Client: A phenylalanine sits on one of the target's helices, with binder side chains gathered around it. The target is an XRE family transcriptional regulator from Nitrospira: MRKKGYEIGGRNVFEDLGLPNADEHVIKAQLVFKIETIMKRRHLTQREAAALFGVRQPDISNMLRGAFRQFSVERLLRFLVKLDHDVDIVVRPHRAKTYAAALHVS

The starting design is an 84-residue minibinder: PSREERILAALDELLREFGGPDLPPAERVRRLLEDPEIREIAEEYQPEIVAAIDRGEPVDPEDLLDAMHFLLMKKAQRRVEAEQ

Modelled complex:
């Protein structure tokens, strides 16, 4: 996978292949969706979430409207832990021959 | 499957449906905005991006990629809600 900011040619290798599920951006969108779902279930305000996550409330507002460039995958995973959710990372051999290996959020 | 699992599966379907040629991010978002539901979502959550795309103004590609995947995620959520 890419080092942080894999920048050969200024492009993400997965973007070059046109594979939608391999893009870091889709992983972040999926993690933000989970964070939003948990916040709604727990009735957390954006201000309460900001305090819990150690960020400013405008940062949470931006995250929840799809502006989440400032948040790495690592930070989003740590937010889930602060929301009392365990995170498992599962690595398996890729078996299919008709499509490339990819990252998934489930 | 859980509601979340169905939503994530719907996102996979939408990514394939709206996947396509390797295009610049602004063009990909412009094409997404041709879908009336996606445009409605974008006007609600990201009106500044809609305005910039409509005017042909540049937007940072990283912001566009985040926005695009967020929009598809929201559409996936609506698709599953409509199945209820």
């Amino acid at each position: 996978m890419r080092k942080k900011g894999y920048e050969i040619g200024g492009r993400n290798v997965f973007e070059d292949l046109g594979l939608p599920n391999a893009d870091e951006h889709v992983i972040k969108a999926q993690l933000v969706f989970k964070i939003e779902t948990i916040m709604k279930r727990r009735h957390l305000t954006q201000r309460e979430a900001a305090a819990l996550f150690g960020v400013r409330q405008p940062d949470i507002s931006n995250m929840l409207r799809g502006a989440f460039r400032q948040f790495s995958v690592e930070r989003l995973l740590r937010f889930l832990v602060k929301l009392d959710h365990d995170v498992d990372i599962v690595v398996r051999p890729h078996r299919a021959k008709t499509y490339a290996a990819a990252l998934h959020v489930s | 499957p859980s509601r979340e699992e169905r939503i994530l599966a719907a996102l996979d379907e939408l990514l394939r449906e709206f996947g396509g040629p390797d295009l610049p991010p602004a063009e990909r978002v412009r094409r997404l905005l041709e879908d009336p539901e996606i445009r409605e979502i974008a006007e609600e959550y990201q009106p500044e991006i809609v305005a910039a795309i409509d005017r042909g103004e540049p937007v940072d590609p990283e912001d566009l990629l985040d926005a695009m995947h967020f929009l598809l995620m929201k559409k996936a959520q609506r698709r599953v809600e409509a199945e209820q």

Consultant: That is target Phe33, which meets the binder's first and fifth helices. The site also takes in target His25, Val26 and Gln30, and a stretch from Leu64 to Arg69. All structures and binding effects here are predictions, not measurements, and may be mistaken.

Client: Binder Leu8, in the first helix, rests against target Gln30, Phe33 and Ser106. Would you expect Leu8Phe to destabilise the complex?

Consultant: No, the complex is likely stabilised. The ring keeps those neighbours and reaches target Lys34 and Val105, probably filling space that leucine leaves open. This becomes the working design.

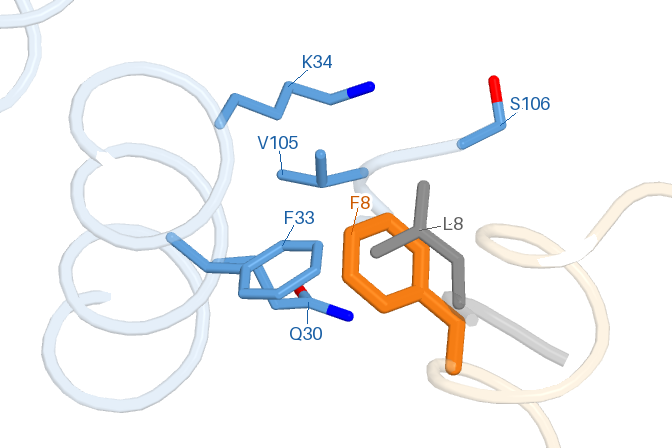
Leu8Phe beside target Gln30, Phe33, Lys34, Val105 and Ser106, with the old side chain gray, the new one orange and target residues blue. Only one of the repeated predictions is pictured each time, with dashes for its possible hydrogen bonds; the description keeps to bonds found in a majority of the models.

Client: Binder Glu62, in the fifth helix, hydrogen-bonds to target His25 and touches Arg69. Does Phe8Leu + Glu62Asp, which also removes that ring, outperform the working design?

Consultant: No, it is predicted to underperform. Asp62 trades the hydrogen bond for a salt bridge to target Arg69, while Leu8 loses Lys34 and Val105. Undoing the earlier gain could explain this, so the aspartate's own effect is unclear.

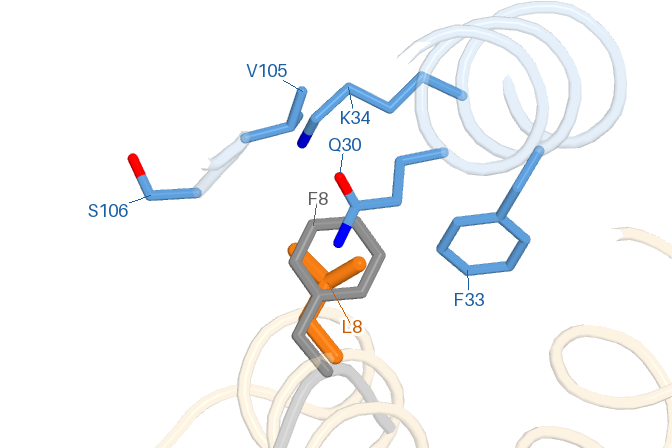
Phe8Leu with target Gln30, Phe33, Lys34, Val105 and Ser106.

Client: Binder Gln77 lies against target Phe33. Weaker or stronger with Gln77Tyr?

Consultant: Much weaker, by prediction. Tyrosine still touches Phe33, but the binder shifts, and its Glu4 loses target Phe33 and the salt bridge to Lys34. Despite new contacts elsewhere, the ring seems too bulky here.

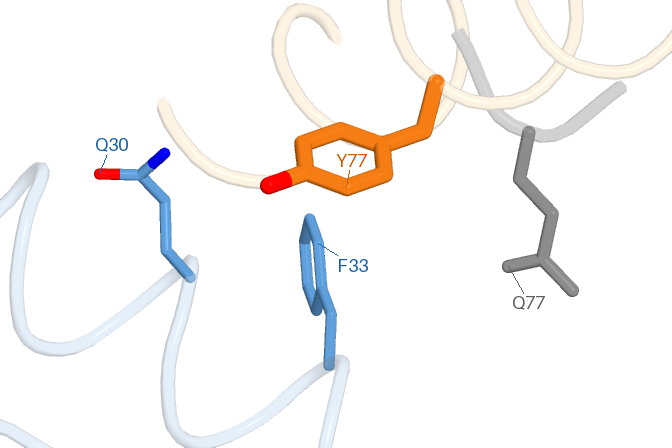
Gln77Tyr near target Gln30 and Phe33.

Client: Binder Asp22, in a loop, touches target Lys4 near the like-charged Asp16. Binder Lys74 pairs with target Glu36, close to Lys40. Would swapping to Asp22Gly + Lys74Arg improve our hit?

Consultant: No, a predicted setback. Arginine keeps the salt bridge, but glycine gives up Lys4, and binder Phe70 loses target Leu64 and Phe68. Either mutation could be responsible.

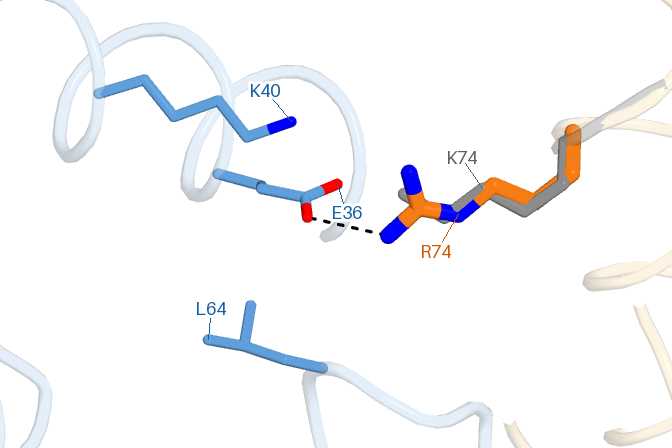
Lys74Arg with target Glu36, Lys40 and Leu64.

Client: Binder His69, in the fifth helix, sits against target His25 and Val26. Would His69Trp destabilise the complex?

Consultant: Yes, it is likely destabilised a great deal. Tryptophan keeps both neighbours and adds target Phe14, but binder Phe70 loses target Phe68. The larger ring may disturb the packing next door.

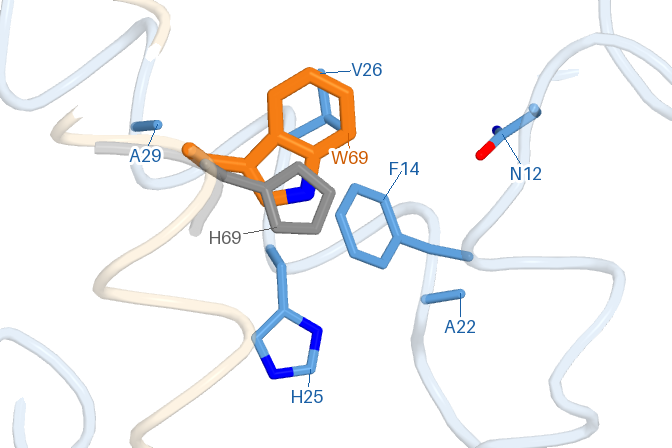
His69Trp among target Asn12, Phe14, Ala22, His25, Val26 and Ala29.

Client: Binder Glu48, in the fourth helix, forms a salt bridge with target Arg65, while binder Met68 has no lasting target contact. Is it correct that Glu48Asp + Met68Leu outperforms the working design?

Consultant: No, predicted performance is on par. Neither new residue holds on to the target, suggesting that this salt bridge is dispensable. The working design stays.

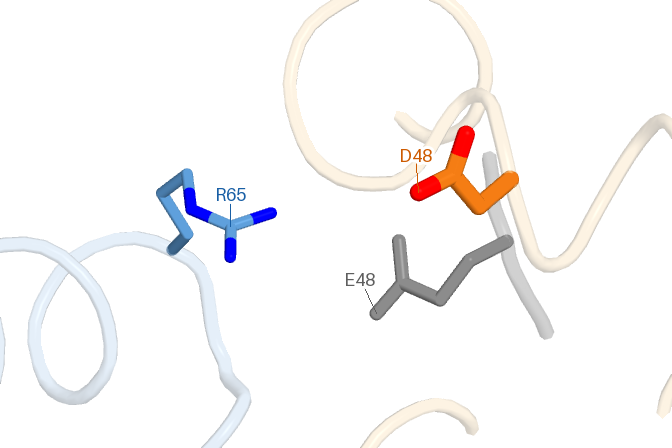
Glu48Asp and target Arg65.

Client: Binder Phe18, in the first helix, has no consistent target contact. Weaker or stronger with Phe18Met?

Consultant: Neither, in the predictions. The binder shifts, but methionine also stays off the target, which may be why it matters little.

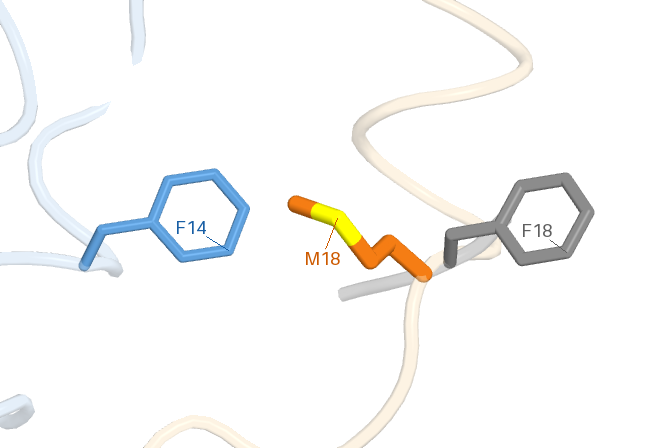
Phe18Met and target Phe14.

Client: Binder Tyr45, in the third helix, touches target Arg65 and hydrogen-bonds to it through its own backbone. Binder Asp63 pairs with target Arg69. Would Tyr45Asn + Asp63Glu be an improvement?

Consultant: No, a lateral change is expected. The binder shifts and Glu63 only grazes Arg69, but Asn45 keeps both interactions with Arg65. A backbone hydrogen bond need not depend on the side chain.

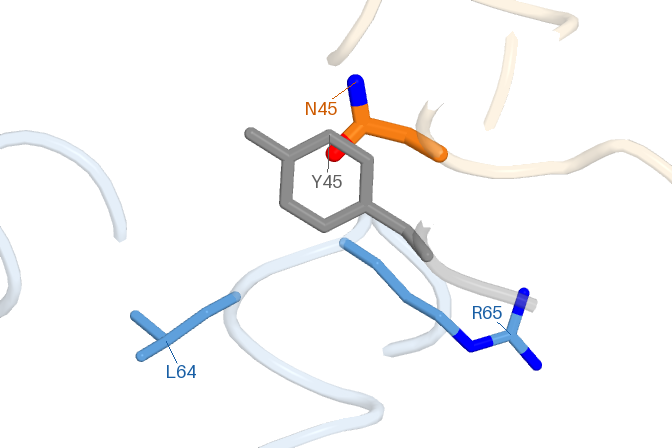
Tyr45Asn beside target Leu64 and Arg65.

Client: Binder Asp60, in the loop before the fifth helix, also forms a salt bridge with target Arg69. Would you expect Asp60Glu to destabilise the complex?

Consultant: Yes, severely, and no reliable binding arrangement emerges. The charge is unchanged, so aspartate's shorter reach may matter, either for the salt bridge or for shaping the loop.

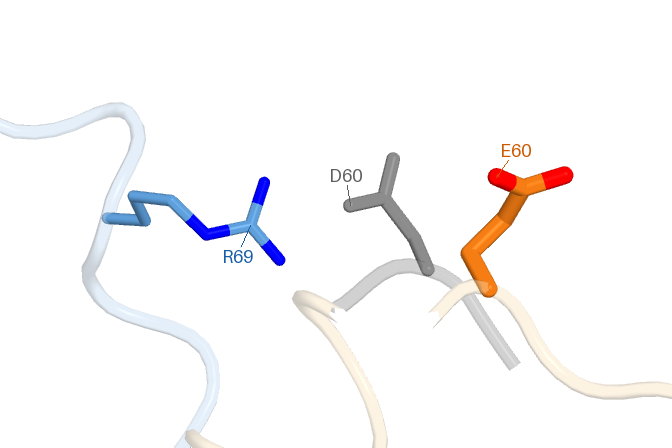
Asp60Glu and target Arg69.

Client: Binder Leu15, in the first helix, just brushes target Val26. Binder Met73, in the fifth, lies against target Gln30 and Phe33. Does Leu15Arg + Met73Gln outperform the working design?

Consultant: No, it is predicted to fall far short. Arg15 reaches Val26, but Gln73 loses Gln30, the binder shifts, and its Glu4 and Phe8 leave target Phe33. Polar groups probably suit this greasy patch poorly, though the mutations cannot be judged separately.

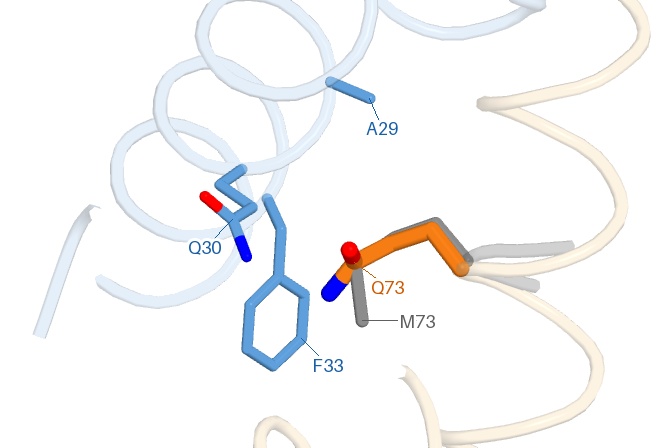
Met73Gln with target Ala29, Gln30 and Phe33.

Client: At those same positions, weaker or stronger with Leu15Ile + Met73Leu?

Consultant: Stronger, as modelled. Ile15 settles against target Val26, and Leu73 adds Ala29 to Gln30 and Phe33. These branched hydrophobic side chains plausibly fit more snugly, with the credit going to the pair. Both join Phe8 in the working design.

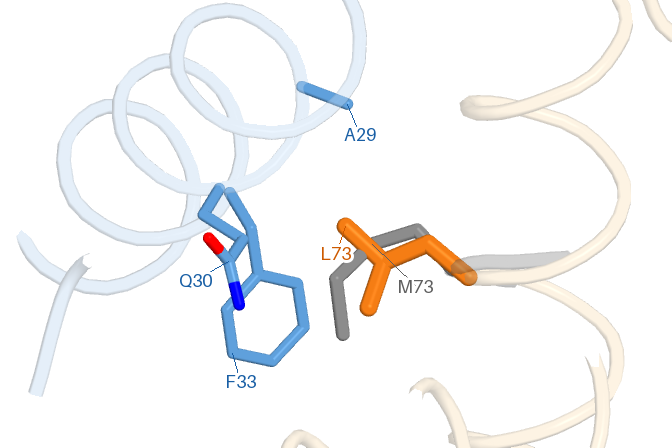
Met73Leu with target Ala29, Gln30 and Phe33.

Client: Binder Tyr45 still contacts target Arg65, and binder His69 still meets target His25 and Val26. Would swapping to Tyr45Lys + His69Gln improve our hit?

Consultant: No, a large predicted setback. The binder finds no dependable placement, and this mutant alone cannot show which mutation is responsible.

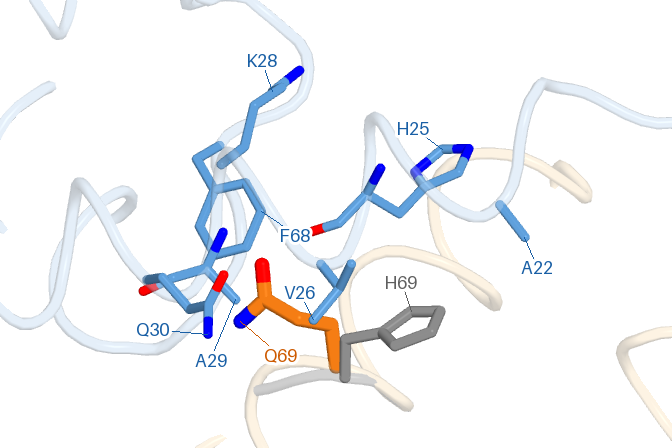
His69Gln, laid onto the earlier design's pose, with target Ala22, His25, Val26, Lys28, Ala29, Gln30 and Phe68.

Client: Would His69Gln alone, replacing that ring against target His25 and Val26, destabilise the complex?

Consultant: Yes, likely by a wide margin, again without a trustworthy pose. This mutation suffices to account for the previous loss. Since tryptophan also fares badly, the spot seems to need histidine's compact ring.

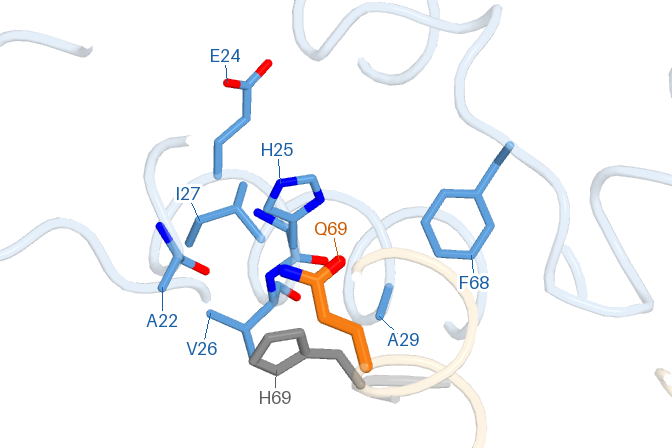
His69Gln, laid onto the earlier design's pose, with target Ala22, Glu24, His25, Val26, Ile27, Ala29 and Phe68.

Client: Binder Glu34, in the second helix, has no regular target contact. Is it correct that Glu34Ala + Tyr45Lys, replacing the tyrosine by target Arg65, outperforms the working design?

Consultant: No, the predictions put them level. Ala34 stays off the target. Lys45 loses the packing against Arg65 but keeps the backbone hydrogen bond, which may be enough.

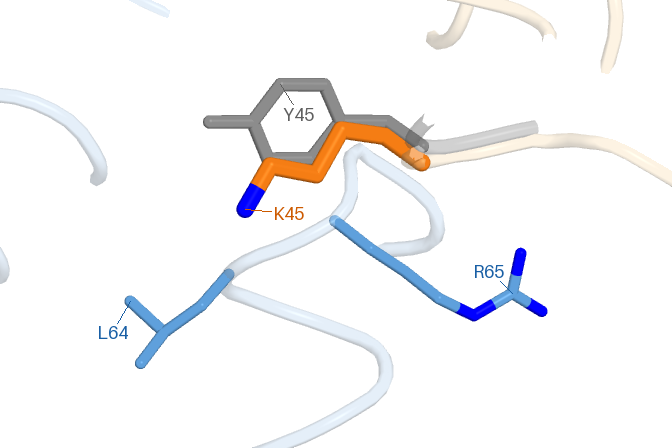
Tyr45Lys beside target Leu64 and Arg65.

Client: Binder Leu11, in the first helix, touches target Val26 and Gln30. Weaker or stronger with Leu11Phe + Tyr45Lys?

Consultant: Neither is expected. Phe11 meets the same residues, and Lys45 keeps its backbone bond to target Arg65. Binder Phe70 loses target Phe68 without evident cost.

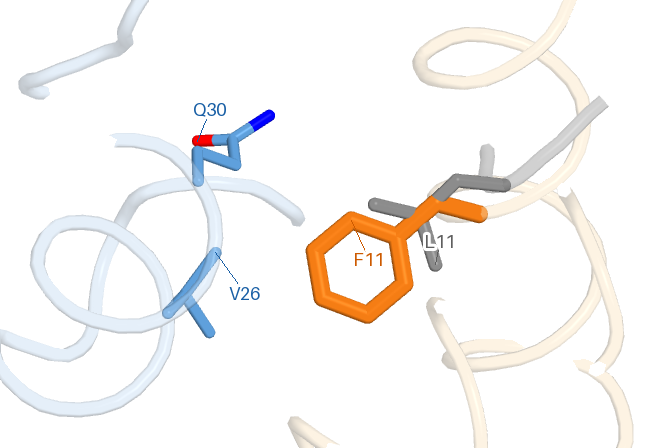
Leu11Phe with target Val26 and Gln30.

Client: Binder Glu17, in the first helix, makes no sustained target contact. Would Glu17Arg + Tyr45Lys be an improvement?

Consultant: No, a major predicted setback, with no convincing pose. Lys45 is tolerated in other mutants, so suspicion falls on the charge reversal at 17 or on the combination. The contacts do not explain it.

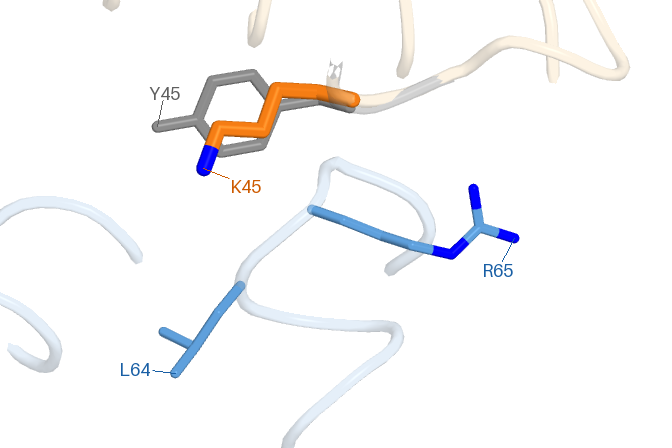
Tyr45Lys, laid onto the earlier design's pose, with target Leu64 and Arg65.

Client: Would Leu11Phe by itself, at the contact with target Val26 and Gln30, destabilise the complex?

Consultant: No, stability likely stays the same. Unlike at position 8, the ring finds no new partners, so its extra bulk appears to add nothing.

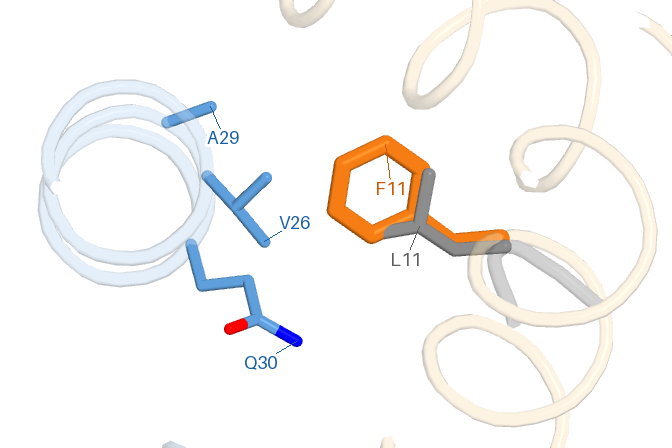
Leu11Phe with target Val26, Ala29 and Gln30.

Client: And does Tyr45Lys alone, next to target Arg65, outperform the working design?

Consultant: No, computed performance is on par. Lysine keeps the backbone bond and lies against Arg65 despite their like charges. As with asparagine, the backbone seems to be what counts.

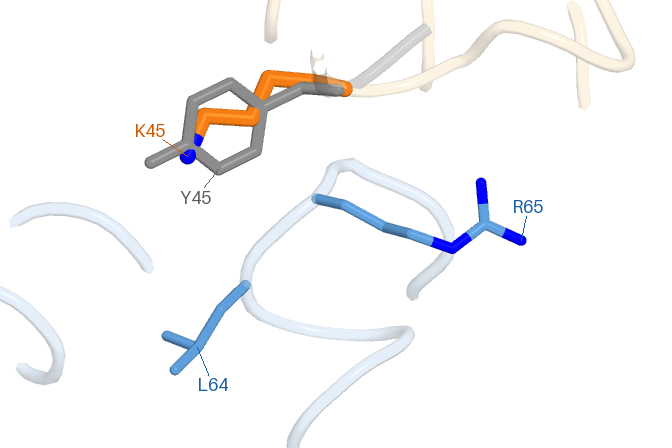
Tyr45Lys near target Leu64 and Arg65.

Client: Binder Ser2, at the start of the chain, has no stable target contact. Weaker or stronger with Ser2Thr?

Consultant: Neither, by prediction. Threonine makes no lasting contact either, so little presumably changes at the interface.

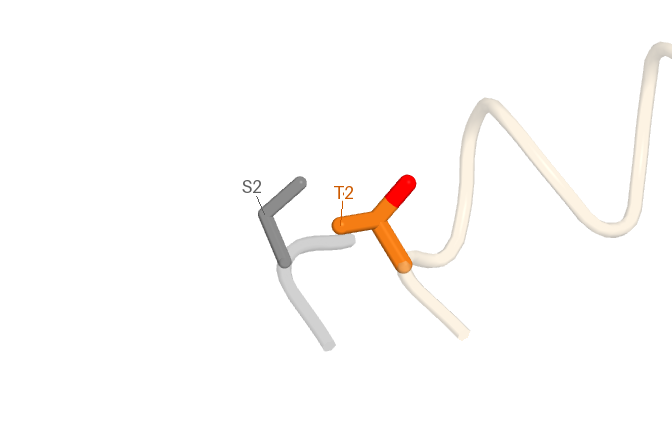
Ser2Thr, with no target residue close enough to draw.

Client: Which design comes out best?

Consultant: The one carrying Leu8Phe + Leu15Ile + Met73Leu, which has a confidently modelled interface and is predicted to bind better than the start: PSREERIFAALDELIREFGGPDLPPAERVRRLLEDPEIREIAEEYQPEIVAAIDRGEPVDPEDLLDAMHFLLLKKAQRRVEAEQ

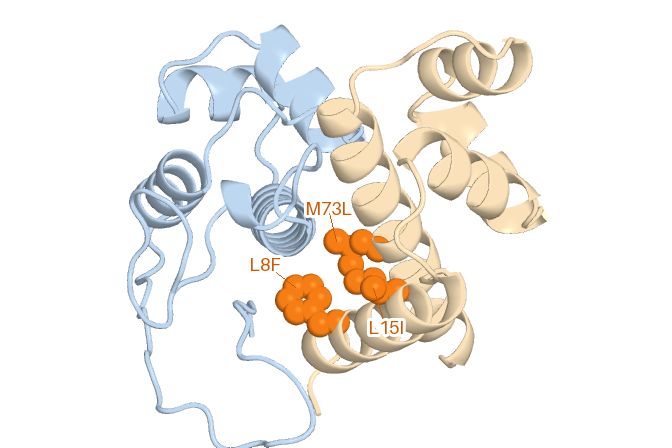
The final complex, with the target pale blue, the binder pale orange and side chains that differ from the start as orange spheres.

Client: So what does this target want from a binder?

Consultant: The predictions favor close hydrophobic packing along the target helix from Val26 to Lys34. That means an aromatic ring at binder position 8, Ile15 together with Leu73, and leucine or phenylalanine at 11. They also favor keeping binder His69 against target His25 and Val26, a short acidic Asp60 facing target Arg69, and the modest Gln77 beside target Phe33.

Other modelled contacts remain in place, though their individual worth is untested. Binder Glu4 pairs with target Lys34, and binder Lys74 with target Glu36. Binder Glu62 and Asp66 hydrogen-bond to target His25, and binder Phe70 covers the target's Leu64 to Phe68 stretch. Binder positions 45, 48 and 63 look more forgiving.

The changes predicted to cost most are a bulky ring at 69 or 77, glutamine at 69, a longer acid at 60, polar residues at both 15 and 73, and arginine at 17 combined with lysine at 45.